Side-chain swaps in a nanobody against an 8-oxo-dGTP diphosphatase

Target, 8-oxo-dGTP diphosphatase from Acidaminobacter: MKVFGTIEPHVNYIYRPGAYGLLTREDKVGIVKSPLGLFLIGGGIESGESEEDCLIREGFEEAGCALSVGDYLETVDEFVIVKGSLEAYHKRISAYRVEIMSCGHAQLESDHQLLWMDKAEAVASMYLRGQAYLIETYL

Starting nanobody, numbered sequentially along the chain: QVQLAESGGGLVQPGGSLRLSCSASGGNAKLNIAGWYRQAPGKQRELVASILAAKKEITNYADSVKGRFTISRDNVEKRVYLEMNNLKPEDTAVYYCNAVTVRNQYWGQGTQVTVSS

Folding the sequences together gives this model.
Amino acid sequence: MKVFGTIEPHVNYIYRPGAYGLLTREDKVGIVKSPLGLFLIGGGIESGESEEDCLIREGFEEAGCALSVGDYLETVDEFVIVKGSLEAYHKRISAYRVEIMSCGHAQLESDHQLLWMDKAEAVASMYLRGQAYLIETYL
Amino acid sequence: QVQLAESGGGLVQPGGSLRLSCSASGGNAKLNIAGWYRQAPGKQRELVASILAAKKEITNYADSVKGRFTISRDNVEKRVYLEMNNLKPEDTAVYYCNAVTVRNQYWGQGTQVTVSS
Repeated sequence: MKVFGTIEPHVNYIYRPGAYGLLTREDKVGIVKSPLGLFLIGGGIESGESEEDCLIREGFEEAGCALSVGDYLETVDEFVIVKGSLEAYHKRISAYRVEIMSCGHAQLESDHQLLWMDKAEAVASMYLRGQAYLIETYL
Repeated sequence: QVQLAESGGGLVQPGGSLRLSCSASGGNAKLNIAGWYRQAPGKQRELVASILAAKKEITNYADSVKGRFTISRDNVEKRVYLEMNNLKPEDTAVYYCNAVTVRNQYWGQGTQVTVSS
């Protein structure tokens, strides 16, 4: 399994498994803009959810879209520390191919926006290096 | 595989109330999102209300129905409800149940709601 970020030996990392979707349209990559930066559509798995359930929920919340979840691709780990806080995360990033079935549902996270970006621009701009790797490798 | 069946439509006077019900049968798929759409003659199908299957119920409503309509679901019985109060002639449409799974989206056959004096 590929590992991204620097692991600090004195830090307690909180385990954060998540599911993320590689989404394309007309040779563009679907990327979610949030206040923190650019991410793949997806997020942390909630209690009682499968990875696929998580993707369906996140598509609805982040983009107001119903996603079809396709093939599993790869899982990578990323270690991140939030500056000035006790928040250090071991993010386990599981990637799937996804497609939009429909949009125009509720978008519940109004500070999130689905964008369509060129692959090279997306790879250069992702907040998480593991997500940039997944875009470059599978798209 | 998943089959959706709507009921509860009919003719009602303005200001009246109706309760639509949608039952899901067939297949084992979890219904991750459920919703109601409507289509009036000559119009595009539009979202009325939607509800997530998550632990916390997260609902959304079209602006035109907020405060008058309430969506709910019963995960044990696999039913989705739309309680429609203070109905207006503009609510006249065919109402469709919609369900979203991890792989597919499903539609019911529709139930007619007519609001007329």

All structures and binding effects described here are computed, not measured.

(1) Carrying N32H/K55R, the binder is predicted to be impaired in binding relative to the template, meaning the best design so far, here the starting nanobody. The swaps put an imidazole in CDR1 and a guanidinium in CDR2. Neither design settles into a reliable pose, so contacts cannot explain the difference.

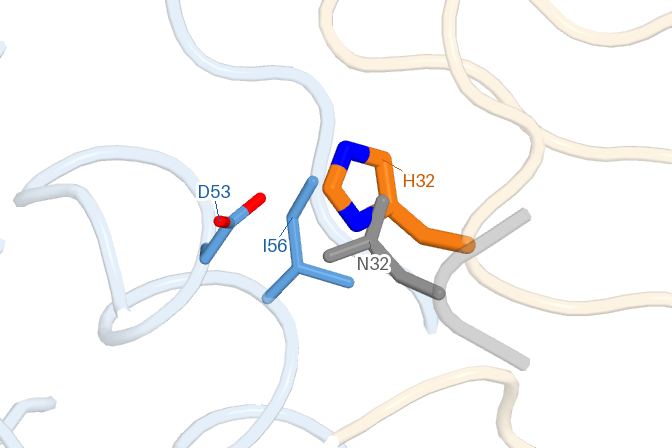
N32H near target D53 and I56, with the old side chain in gray, the new one in orange and target residues in blue. Only one of the repeated predictions is pictured each time, with dashes for its possible hydrogen bonds; a bond that most other predictions lack is treated as absent in the text.

(2) For L52K/K55Y, modelled binding is weaker than that of the template. This mutant moves a positive charge within CDR2 and trades a leucine for an aromatic residue elsewhere in the loop. Its placement on the target remains uncertain, and the template stays.

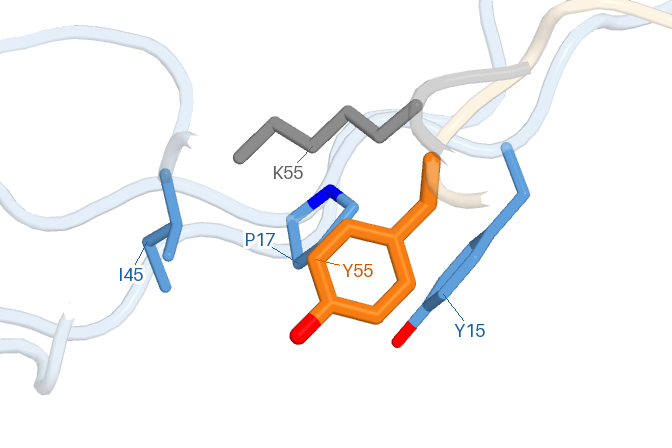
K55Y near target Y15, P17 and I45, with the old binder laid onto the new pose.

(3) With R103L/Q105L, the binder is expected to bind worse than the template. Leucines replace polar CDR3 side chains, removing their capacity for hydrogen bonds, but there is no dependable pose in which to judge the effect. The swaps are dropped.

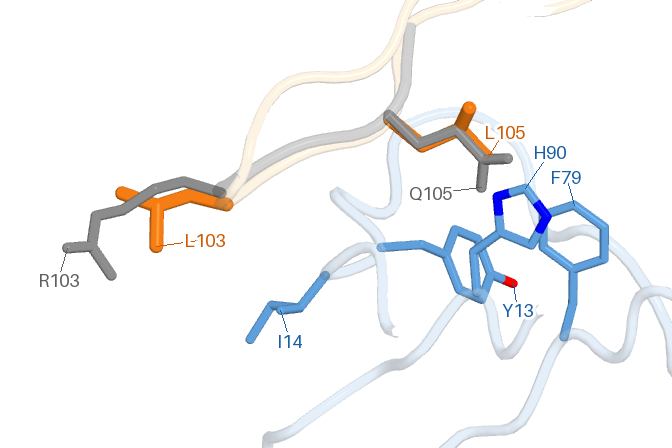
R103L/Q105L near target Y13, I14, F79 and H90, with the old binder laid onto the new pose.

(4) The affinity of I33L/V102L is estimated to be lower than that of the template. These swaps in CDR1 and CDR3 keep hydrophobic character while removing branching next to the backbone. The binding mode is still unresolved and offers no explanation, and neither swap is kept.

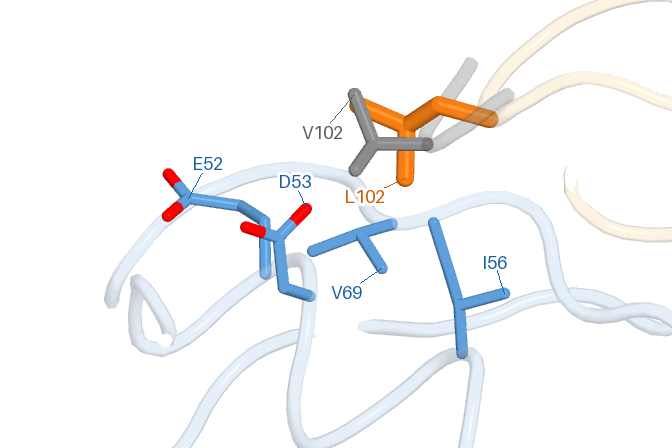
V102L near target E52, D53, I56 and V69.

(5) R103K/Q105E raises predicted affinity. A defined pose now appears, with CDR3 against the target's strands. Binder K103 hydrogen-bonds through its backbone to target S68 and also bonds to the backbone of target V69. Binder E105 lies against target M101 and hydrogen-bonds to target S102 and H105. An amine and a carboxylate plausibly suit these polar partners, although their contributions cannot be separated. This mutant becomes the template.

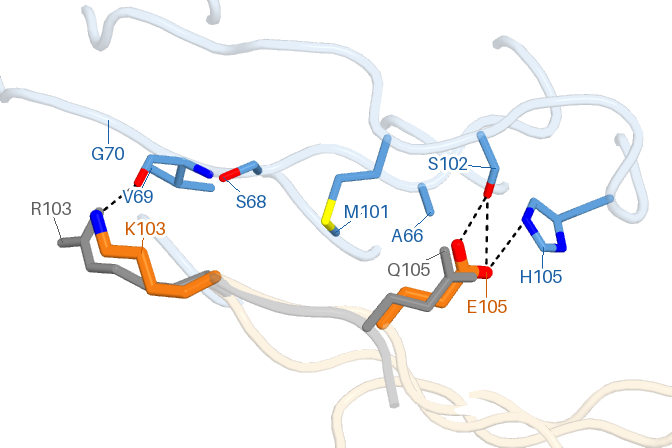
R103K/Q105E with target S68, V69, M101, S102 and H105.

(6) On this prediction, L52A/N98D would make binding much weaker. In the template, CDR2 residue L52 rests on target R57, while CDR3 residue N98 only grazes target H105. The mutant has no reliable pose. Alanine may be too short to cover the arginine, but the new charge at position 98 could also be responsible. The template stays.

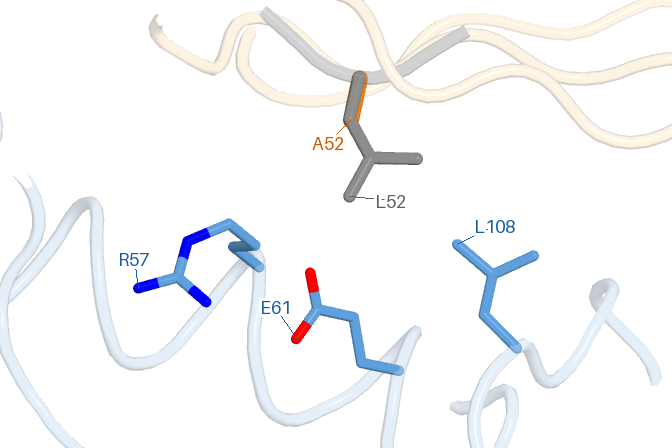
L52A near target R57, E61 and L108.

(7) Carrying N32H alone, the binder is essentially unchanged in predicted binding. Histidine keeps the asparagine's packing on target I56 but not its hydrogen bond to target D53, and the pose shifts. Binder K30 loses its salt bridge to D53, and binder I33 moves from I56 to target A66 and H105. Binder Y37 stops packing on H105 and gains a hydrogen bond to the backbone of target G104. Gains and losses appear to cancel, and N32 is retained.

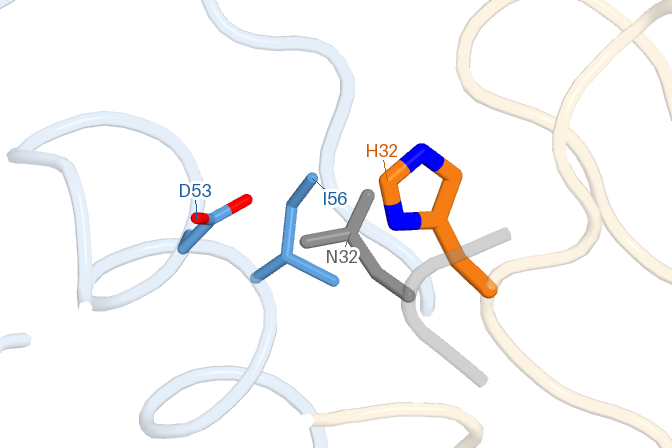
N32H with target D53 and I56.

(8) For L52K/K55R, computed binding is far weaker than that of the template. Binder K55 has no persistent target contact, whereas L52 lies on target R57. A lysine there would bring like charges together, which may explain why the pose becomes uncertain, though R55 is not tested alone. The swaps are discarded.

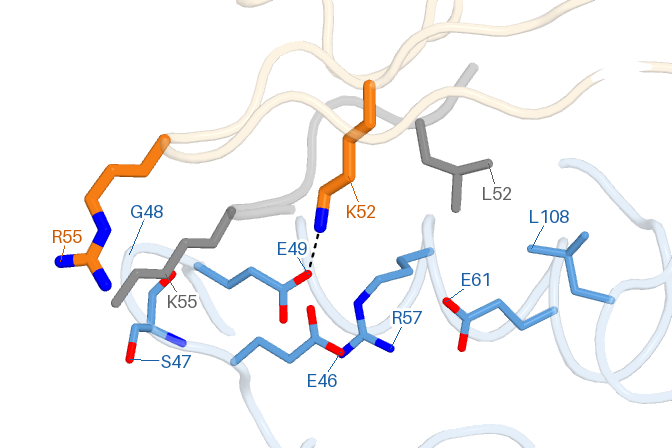
L52K/K55R near target E46, E49, R57 and E61.

(9) With S50Y, the binder is predicted to bind far better than the template. The CDR2 serine only brushes target A106. Tyrosine packs against target F60 and A106 and hydrogen-bonds to the A106 backbone, which framework residue N60 of the binder now engages as well. The ring probably fills space between the target's helix and loop while placing its hydroxyl within reach of the backbone. This mutant becomes the template.

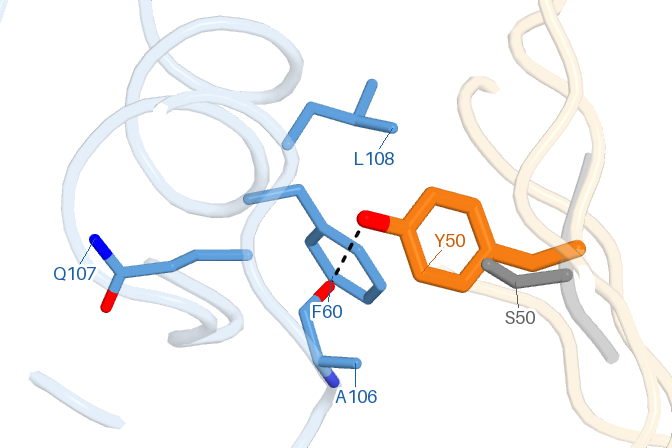
S50Y with target F60, A106, Q107 and L108.

(10) The affinity of A54L/V102D is estimated to be far below that of the template. Binder A54 makes no lasting contact, but V102 packs against target E52 and I56 and pairs backbone to backbone with target V69. No dependable pose survives. A carboxylate probably suits neither hydrophobic I56 nor acidic E52, although L54 may contribute. The template stays.

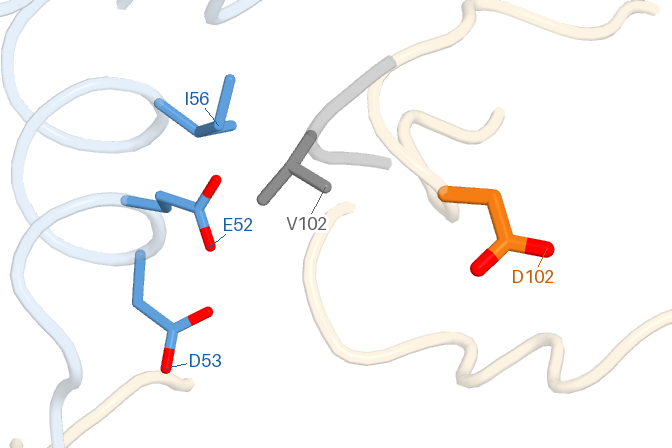
V102D near target E52, D53 and I56, with the mutant laid onto the earlier design's pose.

(11) K103L lowers predicted affinity. The lysine's hydrogen bonds with target S68 and V69 give way to glancing contacts with those residues and target M101. Leucine has no side-chain donor, and the bond made by the binder's backbone disappears too. This single swap suggests that hydrogen bonding matters more here than hydrophobic bulk, and K103 is retained.

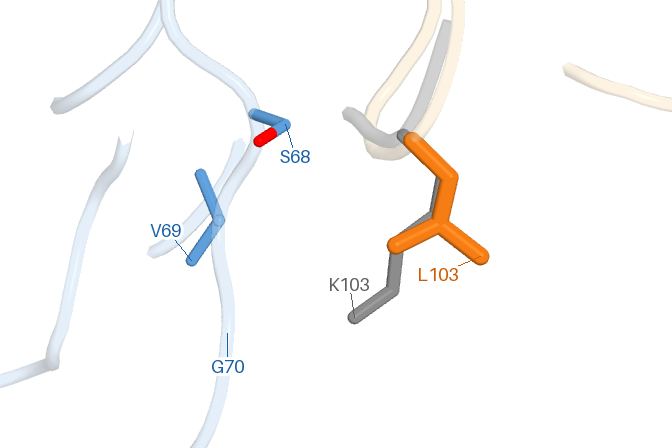
K103L with target S68, V69 and G70.

(12) On this prediction, L52F/I58W would make binding about the same. Binder F52 keeps the leucine's contact with target R57 and also reaches target F60. Binder W58, another CDR2 residue, lies against target E46 and R57, whereas isoleucine only skims target L108. However, binder K103 loses its backbone hydrogen bond to target S68, perhaps offsetting the added packing. The template is unchanged.

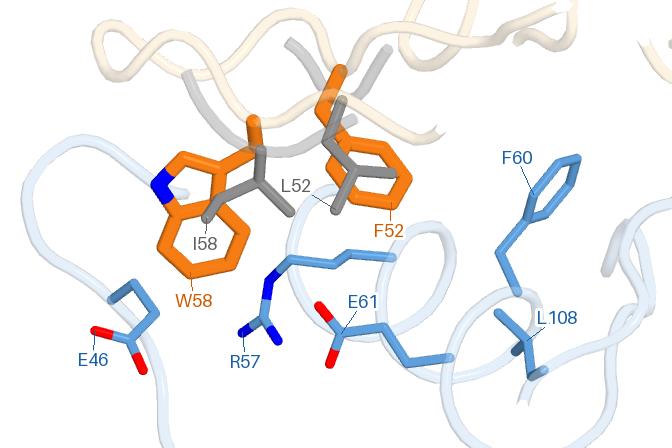
L52F/I58W with target E46, R57, F60, E61 and L108.

(13) Carrying K30E/L52R, the binder is severely impaired in modelled binding. In the template, CDR1 residue K30 packs against target D53 and forms a salt bridge with it, and L52 covers target R57. The mutant cannot be placed with confidence. Each swap would set a charge against a like charge, so either could account for the loss, and neither is kept.

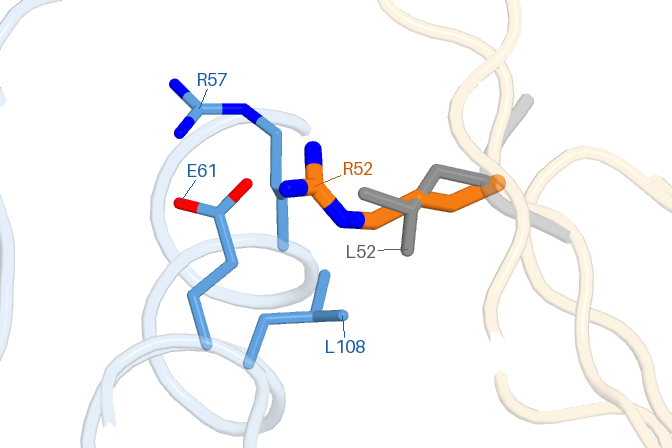
L52R near target R57, E61 and L108, with the mutant laid onto the earlier design's pose.

(14) For Y50H/N104G, predicted binding is much weaker than that of the template. Binder H50 still meets target F60 but loses the packing and hydrogen bond at target A106, and binder N60 also releases A106. Binder V102 loses its contact with target E52 and its backbone pairing with V69. Position 104 only grazes target M101 in either form. Histidine may be too short, while glycine may loosen CDR3. The template stays.

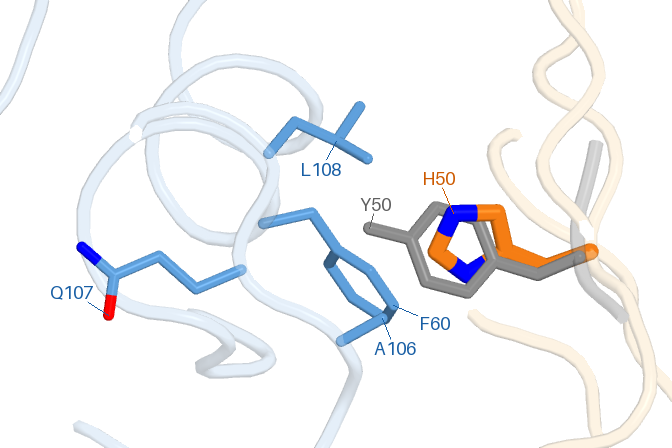
Y50H with target F60, A106, Q107 and L108.

(15) With N32F/V102A, the binder is expected to bind far worse than the template. Phenylalanine cannot reproduce the hydrogen bond from binder N32 to target D53, and alanine offers less surface than valine to target E52 and I56. The pose becomes unreliable. Since H32 forgoes the same bond without a net penalty, the bulkier ring or the smaller residue 102 seems a likelier cause. The swaps are dropped.

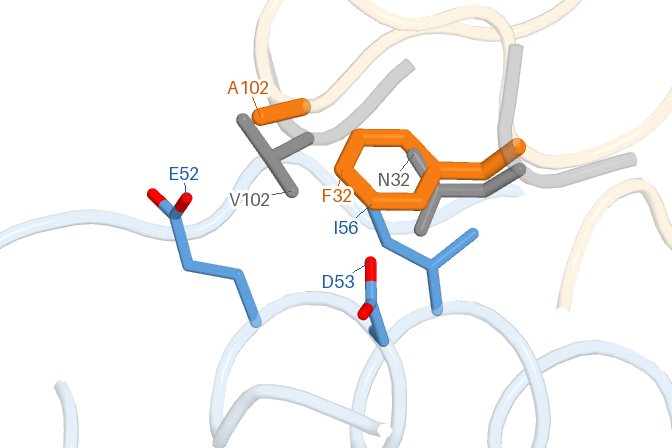
N32F/V102A near target E52, D53 and I56.

(16) The affinity of A54S/I58R is estimated to be higher than that of the template. In place of isoleucine's faint contact with target L108, binder R58 forms salt bridges with target E46 and E61, which apparently outweigh its proximity to target R57. Binder S54 lightly touches target E46, E49 and R57, where alanine had no stable contact. The contacts point toward the arginine, but neither swap is isolated. Both enter the template.

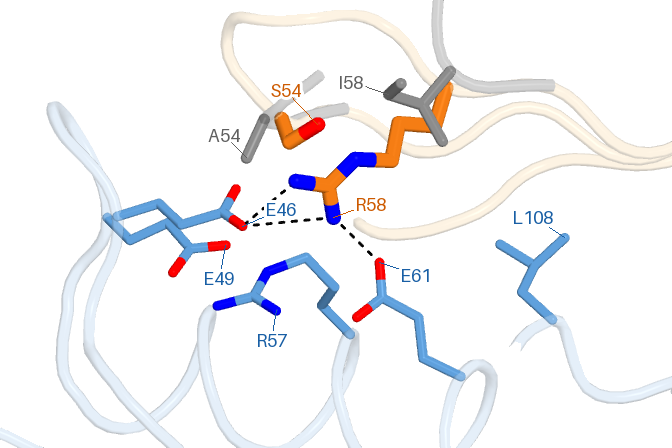
A54S/I58R with target E46, E49, R57, E61 and L108.

(17) Y50S/V100W sharply lowers predicted affinity. Serine removes the ring that meets target F60 and the hydroxyl that reaches the A106 backbone. Tryptophan may crowd the site where CDR3 residue V100 sits against target F60 and A66. No reliable pose remains. Mutant 9 suggests that the reversion is costly, leaving the share of W100 unknown, and the template stays.

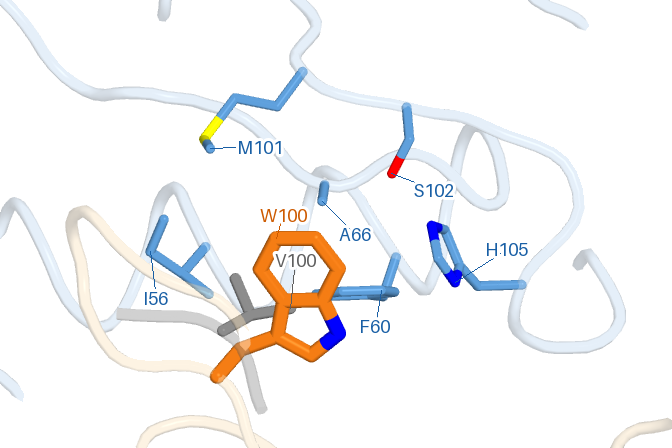
V100W near target I56, F60, A66, M101 and H105.

The best design is mutant 16, which carries S50Y/A54S/I58R/R103K/Q105E. It has a confidently modelled interface and is predicted to bind far better than the starting nanobody.

Final sequence: QVQLAESGGGLVQPGGSLRLSCSASGGNAKLNIAGWYRQAPGKQRELVAYILASKKERTNYADSVKGRFTISRDNVEKRVYLEMNNLKPEDTAVYYCNAVTVKNEYWGQGTQVTVSS

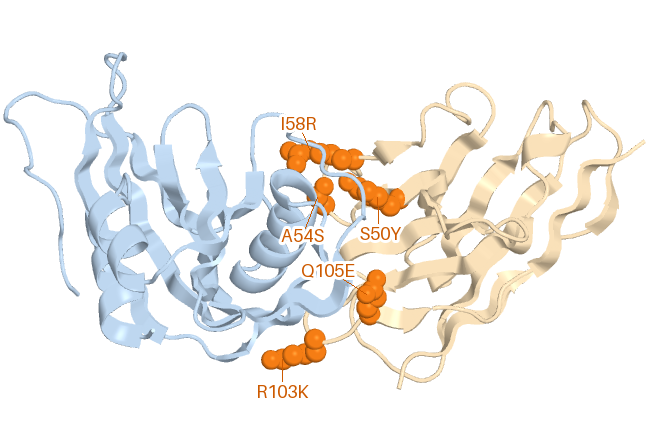
The final complex, with the target in pale blue, the binder in pale orange and side chains that differ from the start as orange spheres.

The predictions favor a binder that covers the target's helical I56 and F60 with hydrophobic side chains, supplied here by I33, V100, V102 and Y50. The clearest preference is tyrosine at binder position 50, long enough to span target F60 and the A106 backbone. Along the target's strands and adjoining loop, the models favor polar partners: binder K103 for S68 and V69, and binder E105 for S102 and H105. Framework residues Y37 and N60 add hydrogen bonds to target H105 and A106, respectively.

Around this core, the favored design matches charges, with binder K30 and polar N32 facing target D53, and binder R58 facing target E46 and E61. Binder position 52, over target R57, appears to need a sizeable nonpolar side chain such as leucine or phenylalanine.

The predictions argue against leucine at binder position 103 and serine at 50. Less certainly, because these swaps come in pairs, they disfavor a basic or very small residue at 52, an acid at 30, histidine at 50, a large ring at 32 or 100, and an acidic or smaller replacement for V102.